The target is the DUF1816 domain-containing protein from Acaryochloridaceae cyanobacterium RU_4_10.

Target sequence: MTLTLDDRQSILSVGWWLEVGATHPLRISYFGPFEDHTAAECAKHEFLEDFEHEKANIVYARARLCEPRQRVIYENELTIEDLKTSPPTFFEALVMR

Starting binder sequence: PEIEETRERKEFRGGQTVHRATIRAGDIEFDYDLLVAAFPSEAAAQEALDAIVRSTIERLRAQ

Predicted starting complex, target first:
Amino acid sequence: MTLTLDDRQSILSVGWWLEVGATHPLRISYFGPFEDHTAAECAKHEFLEDFEHEKANIVYARARLCEPRQRVIYENELTIEDLKTSPPTFFEALVMR
Amino acid sequence: PEIEETRERKEFRGGQTVHRATIRAGDIEFDYDLLVAAFPSEAAAQEALDAIVRSTIERLRAQ
């Protein structure tokens, strides 16, 4: 059993990430990085299977090749670059409520 | 390069429904999974996904 990986995590490098958009509060979260696209897709599937979406207010999920600048980006921290790469209707979905 | 999009409706065990759109641009493929429970209706989720796809394609073409 290896427990040493925890002290080397948190590096925000380019790679395949699971990106999750949620509300209450409005935020974009990144989980990863994963070894490849297939690993990120598997993580997305397990996330969708096991997570109670109503409690977390999850709106969307996608596997994405990127370099996140933060593991969690809240609404007041969004930049022009985030808007260029984000699903544009994520924020519009919130307005519809 | 040619941009293609496809749609899929998936039901997970336990009744959660996801609407997926896939956009392909050259070698790159993007998926968007929307959780229907986050929307007022399944039709609303479909319309939101349509808007995501249109806007994404417009951005890709403007590049």

The structures and binding outcomes described here all come from a structure prediction model; none has been measured.

## Round 1: Glu29Pro

Glu29 lies in a loop of the binder and has no steady contact with the target. The substitution replaces a flexible, charged residue with a rigid, uncharged one.

Scoring of Glu29Pro against the target places it far above the starting design, a large predicted gain, and it is carried forward as the working design. Pro29 now packs against the target's His37. One contact seems modest for so large a change; proline's restricted backbone may also help by steadying the loop.

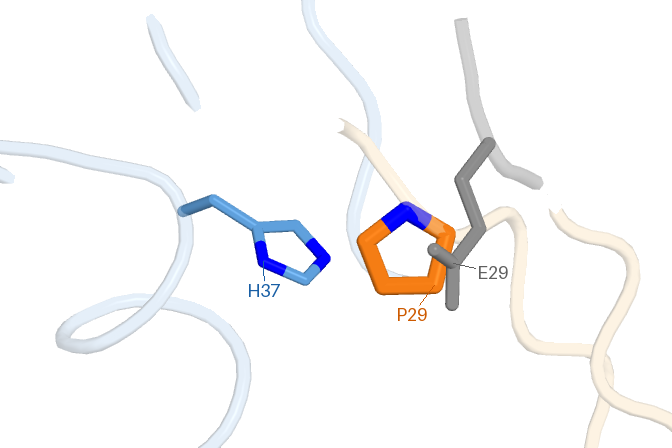
Close-up of Glu29Pro near the target's His37, with the old side chain in gray, the new one in orange and the target residue in blue. Each close-up shows one of several predicted models, with close polar atoms joined by dashes; the text follows the consensus of the predictions, so the two can differ.

## Round 2: Ile28Glu

Ile28, the neighboring loop residue, packs on the target's Trp16. The substitution exchanges a greasy side chain for a negatively charged one.

For the Ile28Glu variant, we'd expect binding to be about on par with the working design's, which stays as it was. Glu28 makes only slight contact with Trp16. The contact with Trp16 therefore probably contributes little to the predicted binding.

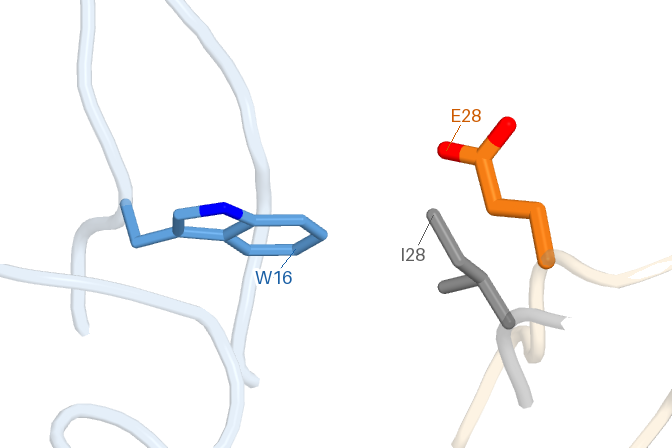
Close-up of Ile28Glu near the target's Trp16.

## Round 3: Phe12Trp and Tyr32Asp

Phe12, on the binder's first strand, packs on the target's His45, Leu48 and Glu49. Tyr32, on the third strand, packs on the target's Arg62 and Pro87 and hydrogen-bonds to Arg62.

It is Phe12Trp with Tyr32Asp that is being evaluated, and the resulting binder is predicted to be a far looser binder of the target than the working design, which is kept. The model finds no pose it trusts, so no new contacts can be read. Trp12 may be too large for its site, and Asp32 lacks an aromatic ring to pack on Pro87, but the pair leaves their shares unresolved.

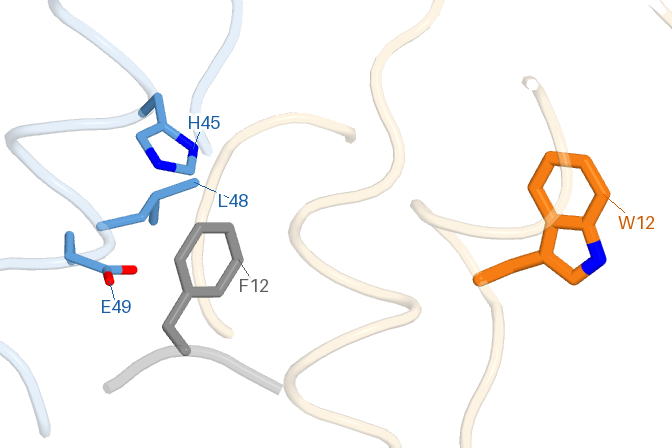
Close-up of Phe12Trp, laid onto the earlier design's pose, near the target's His45, Leu48 and Glu49.

## Round 4: Arg13Thr and Tyr32Phe

Arg13, in a loop, packs on the target's Glu49 and hydrogen-bonds to it through the binder's backbone. Tyr32 has the contacts with Arg62 and Pro87 described above.

The predicted verdict on Arg13Thr with Tyr32Phe is reduced binding, and the working design is unchanged. Thr13 keeps the backbone hydrogen bond and adds another to Glu49, while Phe32 still packs on Arg62 and Pro87 but loses the hydrogen bond to Arg62. The likely costs are Arg13's positive charge beside Glu49, Tyr32's hydroxyl, or both.

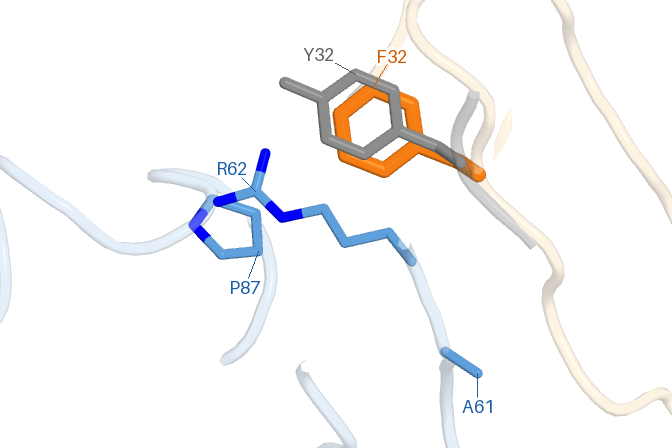
Close-up of Tyr32Phe near the target's Ala61, Arg62 and Pro87.

## Round 5: Phe12Glu

Phe12 is tested alone, still packed on the target's His45, Leu48 and Glu49. The substitution puts a negative charge in place of the aromatic ring.

What Phe12Glu does to predicted binding is weaken it severely, so Phe12 stays. No reliable pose emerges. A plausible reason is that a negative charge suits neither the greasy Leu48 nor the like-charged Glu49.

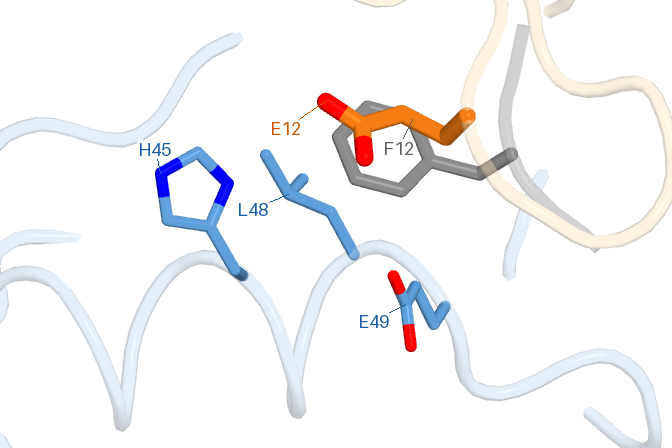
Close-up of Phe12Glu near the target's His45, Leu48 and Glu49.

## Round 6: Lys10Thr and Asp33Val

Lys10, on the first strand, makes only marginal contact with the target's His45. Asp33, on the third strand, is far more engaged: it packs on the target's Lys44 and Leu48, forms a salt bridge with Lys44, and pairs backbone to backbone with Ala61.

The complex between the target and the Lys10Thr and Asp33Val variant is predicted to bind much less tightly than the working design, which is retained. Its pose is too uncertain to supply contacts. Valine cannot form the salt bridge with Lys44, which is the likelier cause, though the two substitutions are not separated.

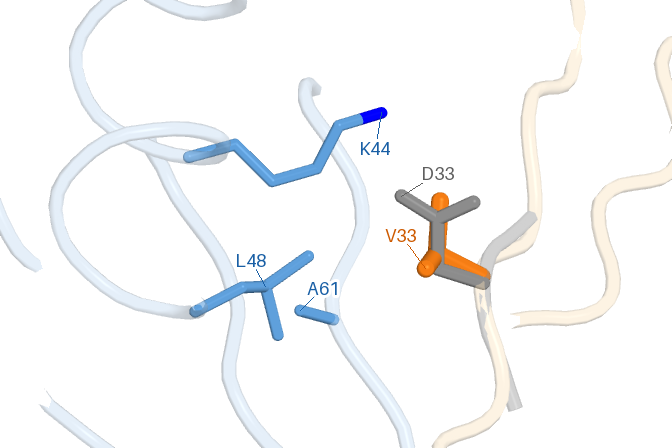
Close-up of Asp33Val near the target's Lys44, Leu48 and Ala61.

## Round 7: Gly14Ser and Gln16Arg

Gly14, in a loop, lightly touches the target's Glu49 and Phe51. Gln16, at the second strand, has similarly faint contact with Phe51 and Lys55.

Scoring of Gly14Ser with Gln16Arg against the target places it above the working design, a clear predicted gain, and both substitutions are carried forward. The Ser14 side chain hydrogen-bonds to the backbone of Leu48 and packs on Glu49. The Arg16 side chain reaches the backbone of Leu48 and Asp50 and packs on Leu48. These new polar contacts probably account for the gain, but the round cannot divide the credit.

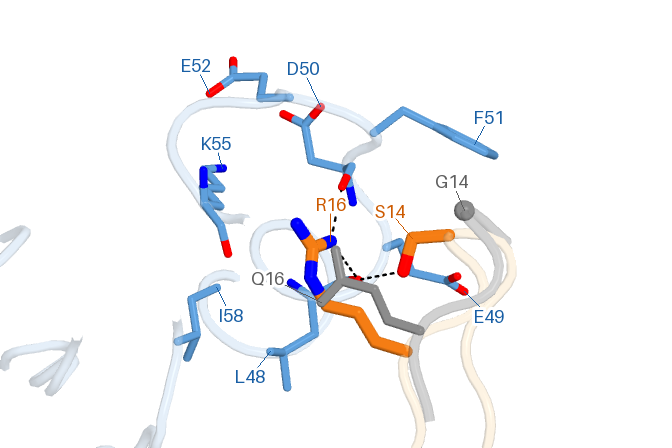
Close-up of Gln16Arg and Gly14Ser near the target's Leu48, Glu49, Asp50, Phe51, Glu52, Lys55 and Ile58.

## Round 8: Pro29Gln and Ala48Gln

Pro29 packs on the target's His37. Ala48, on the binder's helix, packs on the target's Thr89 and hydrogen-bonds to it through its own backbone.

For the Pro29Gln and Ala48Gln variant, we'd expect binding to be weaker than the working design's, which remains in place. Gln29 gains a hydrogen bond to His37, but Gln48 only grazes Thr89 and Ala93. The longer side chain at position 48 may disturb close packing there; losing proline at 29 could matter too.

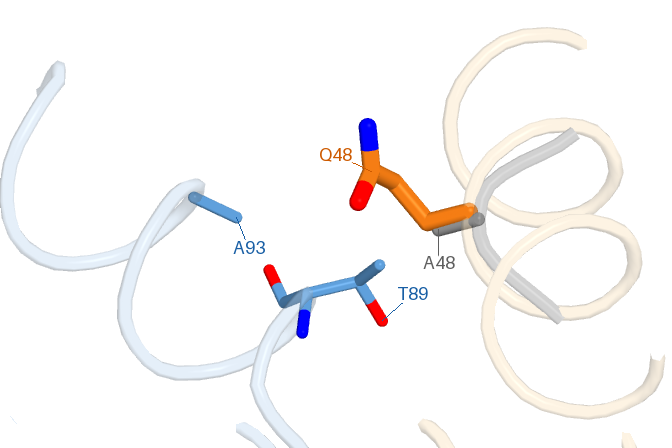
Close-up of Ala48Gln near the target's Thr89 and Ala93.

## Round 9: Arg16Glu and Asp33Met

Arg16 holds the backbone of the target's Leu48 and Asp50, while Asp33 keeps its salt bridge with Lys44 and its backbone pairing with Ala61. One substitution reverses a charge and the other removes one.

It is Arg16Glu with Asp33Met that is being evaluated, and the resulting binder is predicted to be a much looser binder of the target than the working design, which is kept. No dependable pose is available. Glu16 would bring negative charge toward Asp50, and Met33 cannot form a salt bridge with Lys44; either could be responsible.

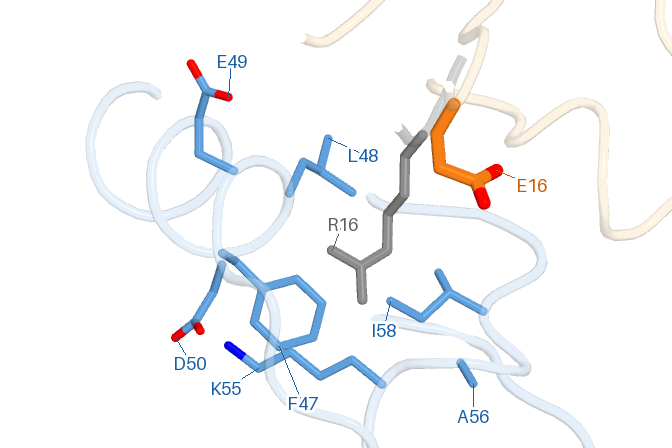
Close-up of Arg16Glu, laid onto the earlier design's pose, near the target's Phe47, Leu48, Glu49, Asp50, Lys55, Ala56 and Ile58.

## Round 10: Arg20Trp

Arg20, on the second strand, sits close to the target's Lys44, placing two positive charges near each other. The substitution removes the binder's charge and adds a bulky aromatic ring.

The predicted verdict on Arg20Trp is sharply reduced binding, and Arg20 is retained. The model does not settle on a credible pose. Relief of the like-charge pairing evidently does not rescue the variant, and the contacts do not explain why; the bulk of tryptophan is one possibility.

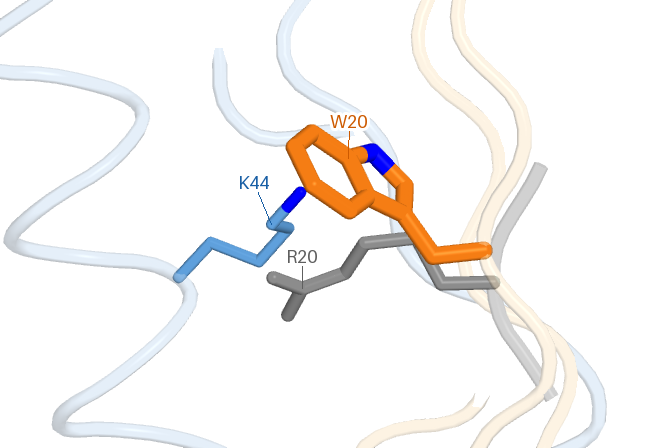
Close-up of Arg20Trp near the target's Lys44.

## Round 11: Asp31Trp and Leu34Tyr

Asp31, on the third strand, lies near the target's Glu41, which has the same charge. Leu34, on the same strand, packs on the target's Tyr60.

What Asp31Trp with Leu34Tyr does to predicted binding is weaken it greatly, leaving the working design as it was. Again the pose is unreliable. Two large aromatic residues may be hard to fit along this strand, but which one does the harm is unknown.

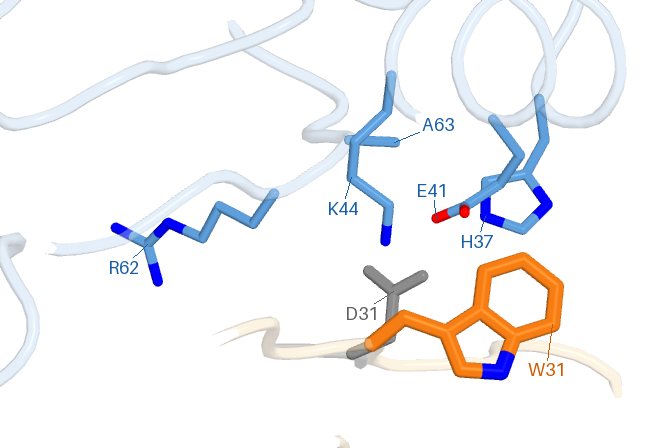
Close-up of Asp31Trp near the target's His37, Glu41, Lys44, Arg62 and Ala63.

## Round 12: Phe12Leu

Phe12 still packs on the target's His45, Leu48 and Glu49. Leucine keeps the greasy character but is smaller and has no ring.

The complex between the target and the Phe12Leu variant is predicted to bind less tightly than the working design, so Phe12 stays. Leu12 touches Leu48 and Glu49 but not His45. Nearby, Ser14 loses its contacts with Leu48 and Glu49, and Arg16 loses its hydrogen bond to Leu48. The smaller side chain probably fills the site less well.

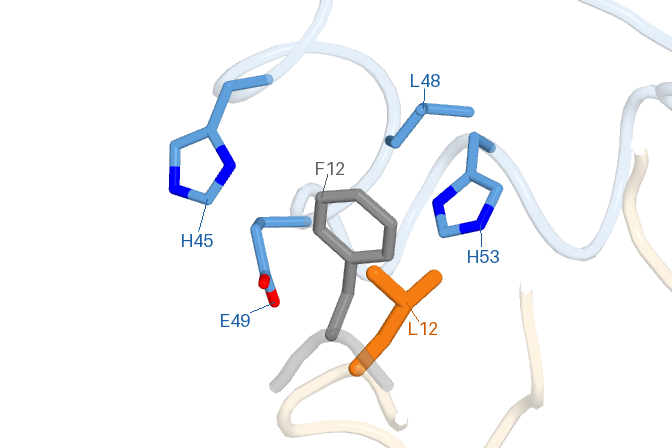
Close-up of Phe12Leu near the target's His45, Leu48, Glu49 and His53.

## Round 13: Ser14Thr and Phe39Val

Ser14 hydrogen-bonds to the backbone of the target's Leu48 and packs on Glu49. Phe39, in another loop, packs on the target's Val59 and Thr89.

Scoring of Ser14Thr with Phe39Val against the target places it far below the working design in predicted binding, and neither substitution is kept. No pose is firm enough to interpret. Valine offers less surface than phenylalanine, a likely loss at position 39, though threonine's extra bulk at 14 may contribute.

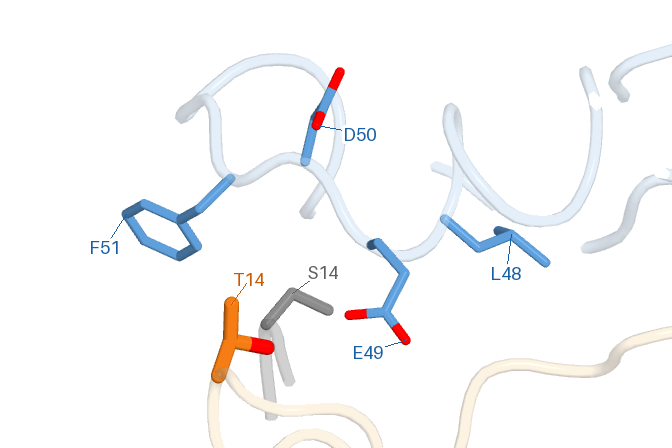
Close-up of Ser14Thr near the target's Leu48, Glu49, Asp50 and Phe51.

## Round 14: Phe12Arg and Ala48Ser

Phe12 has its usual packing on the target's His45, Leu48 and Glu49, and Ala48 its packing and backbone hydrogen bond at Thr89. The substitutions introduce a long charged side chain and a small polar one.

For the Phe12Arg and Ala48Ser variant, we'd expect binding to be far weaker than the working design's, which is unchanged. The model gives no trustworthy pose. Losing the ring at position 12 is the likelier cause, although Ala48Ser is not tested separately.

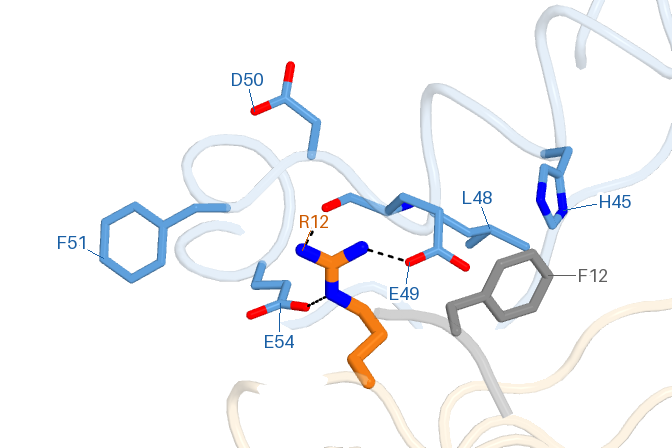
Close-up of Phe12Arg near the target's His45, Leu48, Glu49, Asp50, Phe51 and Glu54.

## Round 15: Arg16Lys and Asp31Asn

Arg16 hydrogen-bonds to the backbone of the target's Leu48 and Asp50 and packs on Leu48. Asp31 remains close to the like-charged Glu41.

It is Arg16Lys with Asp31Asn that is being evaluated, and the resulting binder is predicted to be about as tight a binder of the target as the working design, which is kept. Lys16 preserves all of Arg16's contacts, Asn31 hydrogen-bonds to Glu41, and the binder's Arg59 gains a hydrogen bond to the backbone of Lys84. Lysine's retained positive charge may explain why position 16 tolerates the change; the added hydrogen bonds bring no visible benefit.

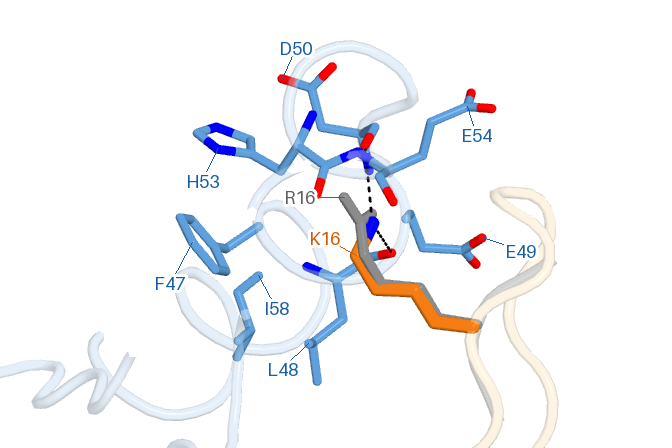
Close-up of Arg16Lys near the target's Phe47, Leu48, Glu49, Asp50, His53, Glu54 and Ile58.

## Round 16: Asp33Gly and Ile52Leu

Asp33 forms its salt bridge with the target's Lys44, packs on Lys44 and Leu48, and pairs with Ala61 through the backbone. Ile52, on the helix, packs on the target's Pro87.

The predicted verdict on Asp33Gly with Ile52Leu is strongly reduced binding, and the working design stands. A reliable pose is again missing. Glycine has no side chain to meet Lys44, probably the greater loss, since leucine resembles isoleucine in size and greasiness.

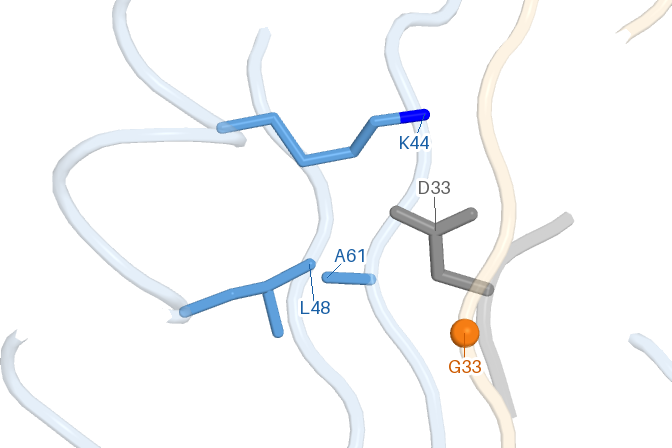
Close-up of Asp33Gly near the target's Lys44, Leu48 and Ala61.

## Round 17: Phe12Tyr

Phe12 packs on the target's His45, Leu48 and Glu49. Tyrosine keeps the ring and adds a hydroxyl.

What Phe12Tyr does to predicted binding is weaken it, and Phe12 is retained. Tyr12 touches the same three residues, and elsewhere the binder's Leu35 packs on Tyr60 and Pro40 on Met96. The contacts therefore do not explain the loss; the added polar group may fit poorly in this site.

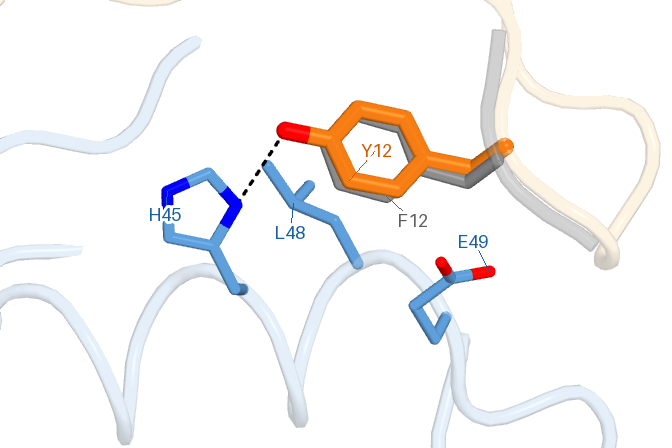
Close-up of Phe12Tyr near the target's His45, Leu48 and Glu49.

## Round 18: Asp27Gly and Asp31Thr

Asp27, in a loop, has no steady contact with the target. Asp31, on the third strand, lies close to the like-charged Glu41.

The complex between the target and the Asp27Gly and Asp31Thr variant is predicted to bind more tightly than the working design, a clear gain, and both substitutions are carried forward. Gly27 still makes no steady contact. Thr31 lightly touches Glu41, Lys44, Ala61, Arg62 and Ala63, while Arg16 shifts its packing from Leu48 to Lys55. Removing negative charge near Glu41 may help, but Asp31Asn did the same without a gain, so the credit remains open.

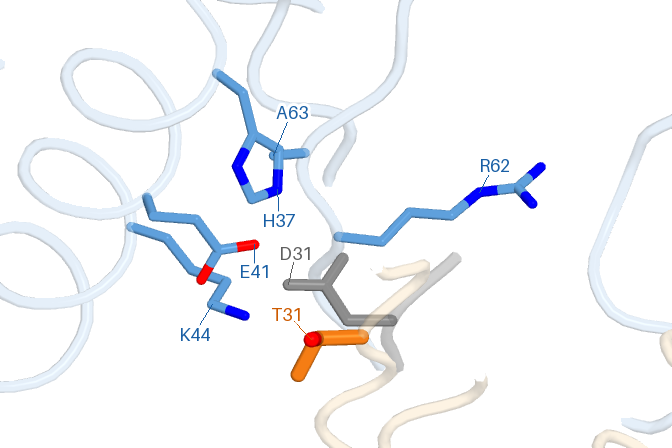
Close-up of Asp31Thr near the target's His37, Glu41, Lys44, Arg62 and Ala63.

## The final design and what the target favors

The variant from the last round is the best overall. It carries Gly14Ser, Gln16Arg, Asp27Gly, Glu29Pro and Asp31Thr, and its predicted binding is far stronger than the starting design's.

Final binder sequence: PEIEETRERKEFRSGRTVHRATIRAGGIPFTYDLLVAAFPSEAAAQEALDAIVRSTIERLRAQ

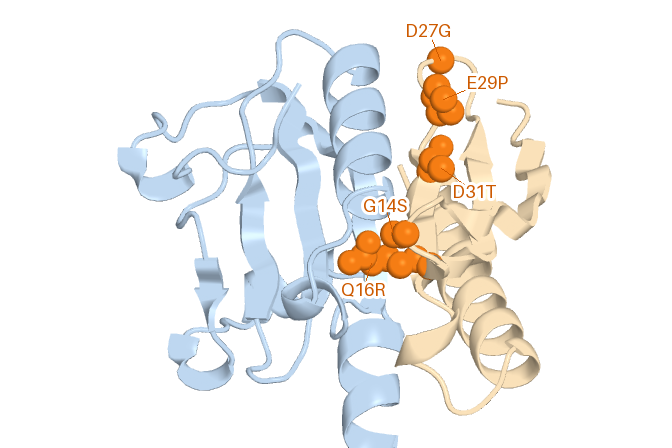
The whole final complex, with the target in pale blue, the binder in pale orange and the side chains that differ from the start shown as orange spheres.

The predictions favor phenylalanine at position 12, against the target's His45, Leu48 and Glu49. Leucine, tyrosine and glutamate all weaken predicted binding when tested alone, so a greasy, ring-bearing side chain without added polarity appears best.

Asp33 should probably remain acidic to meet Lys44. Valine, methionine and glycine all accompany large predicted losses, though always alongside a second substitution. Near Leu48 and Asp50, position 16 favors a positive side chain: arginine arrives with a gain, lysine with no change, and glutamate with a large loss, each in a pair. Ser14 joins that polar patch, but its own share is unproven.

Proline at position 29 is the clearest single gain, while position 28 tolerates even a change to glutamate. Arg20 is best left alone despite its closeness to Lys44, since tryptophan there is costly by itself. At position 31, threonine is promising and asparagine acceptable, but neither is isolated.

Along Tyr60, Val59, Pro87 and Thr89, the safer course is to keep the greasy contacts of Leu34, Phe39 and Ile52, the small Ala48, and Tyr32 against Arg62 and Pro87. Changes at these positions accompany losses, but only in pairs, so this advice is tentative. Above all, the predictions advise against charge at position 12 and against trading Asp33's charge for a greasy side chain.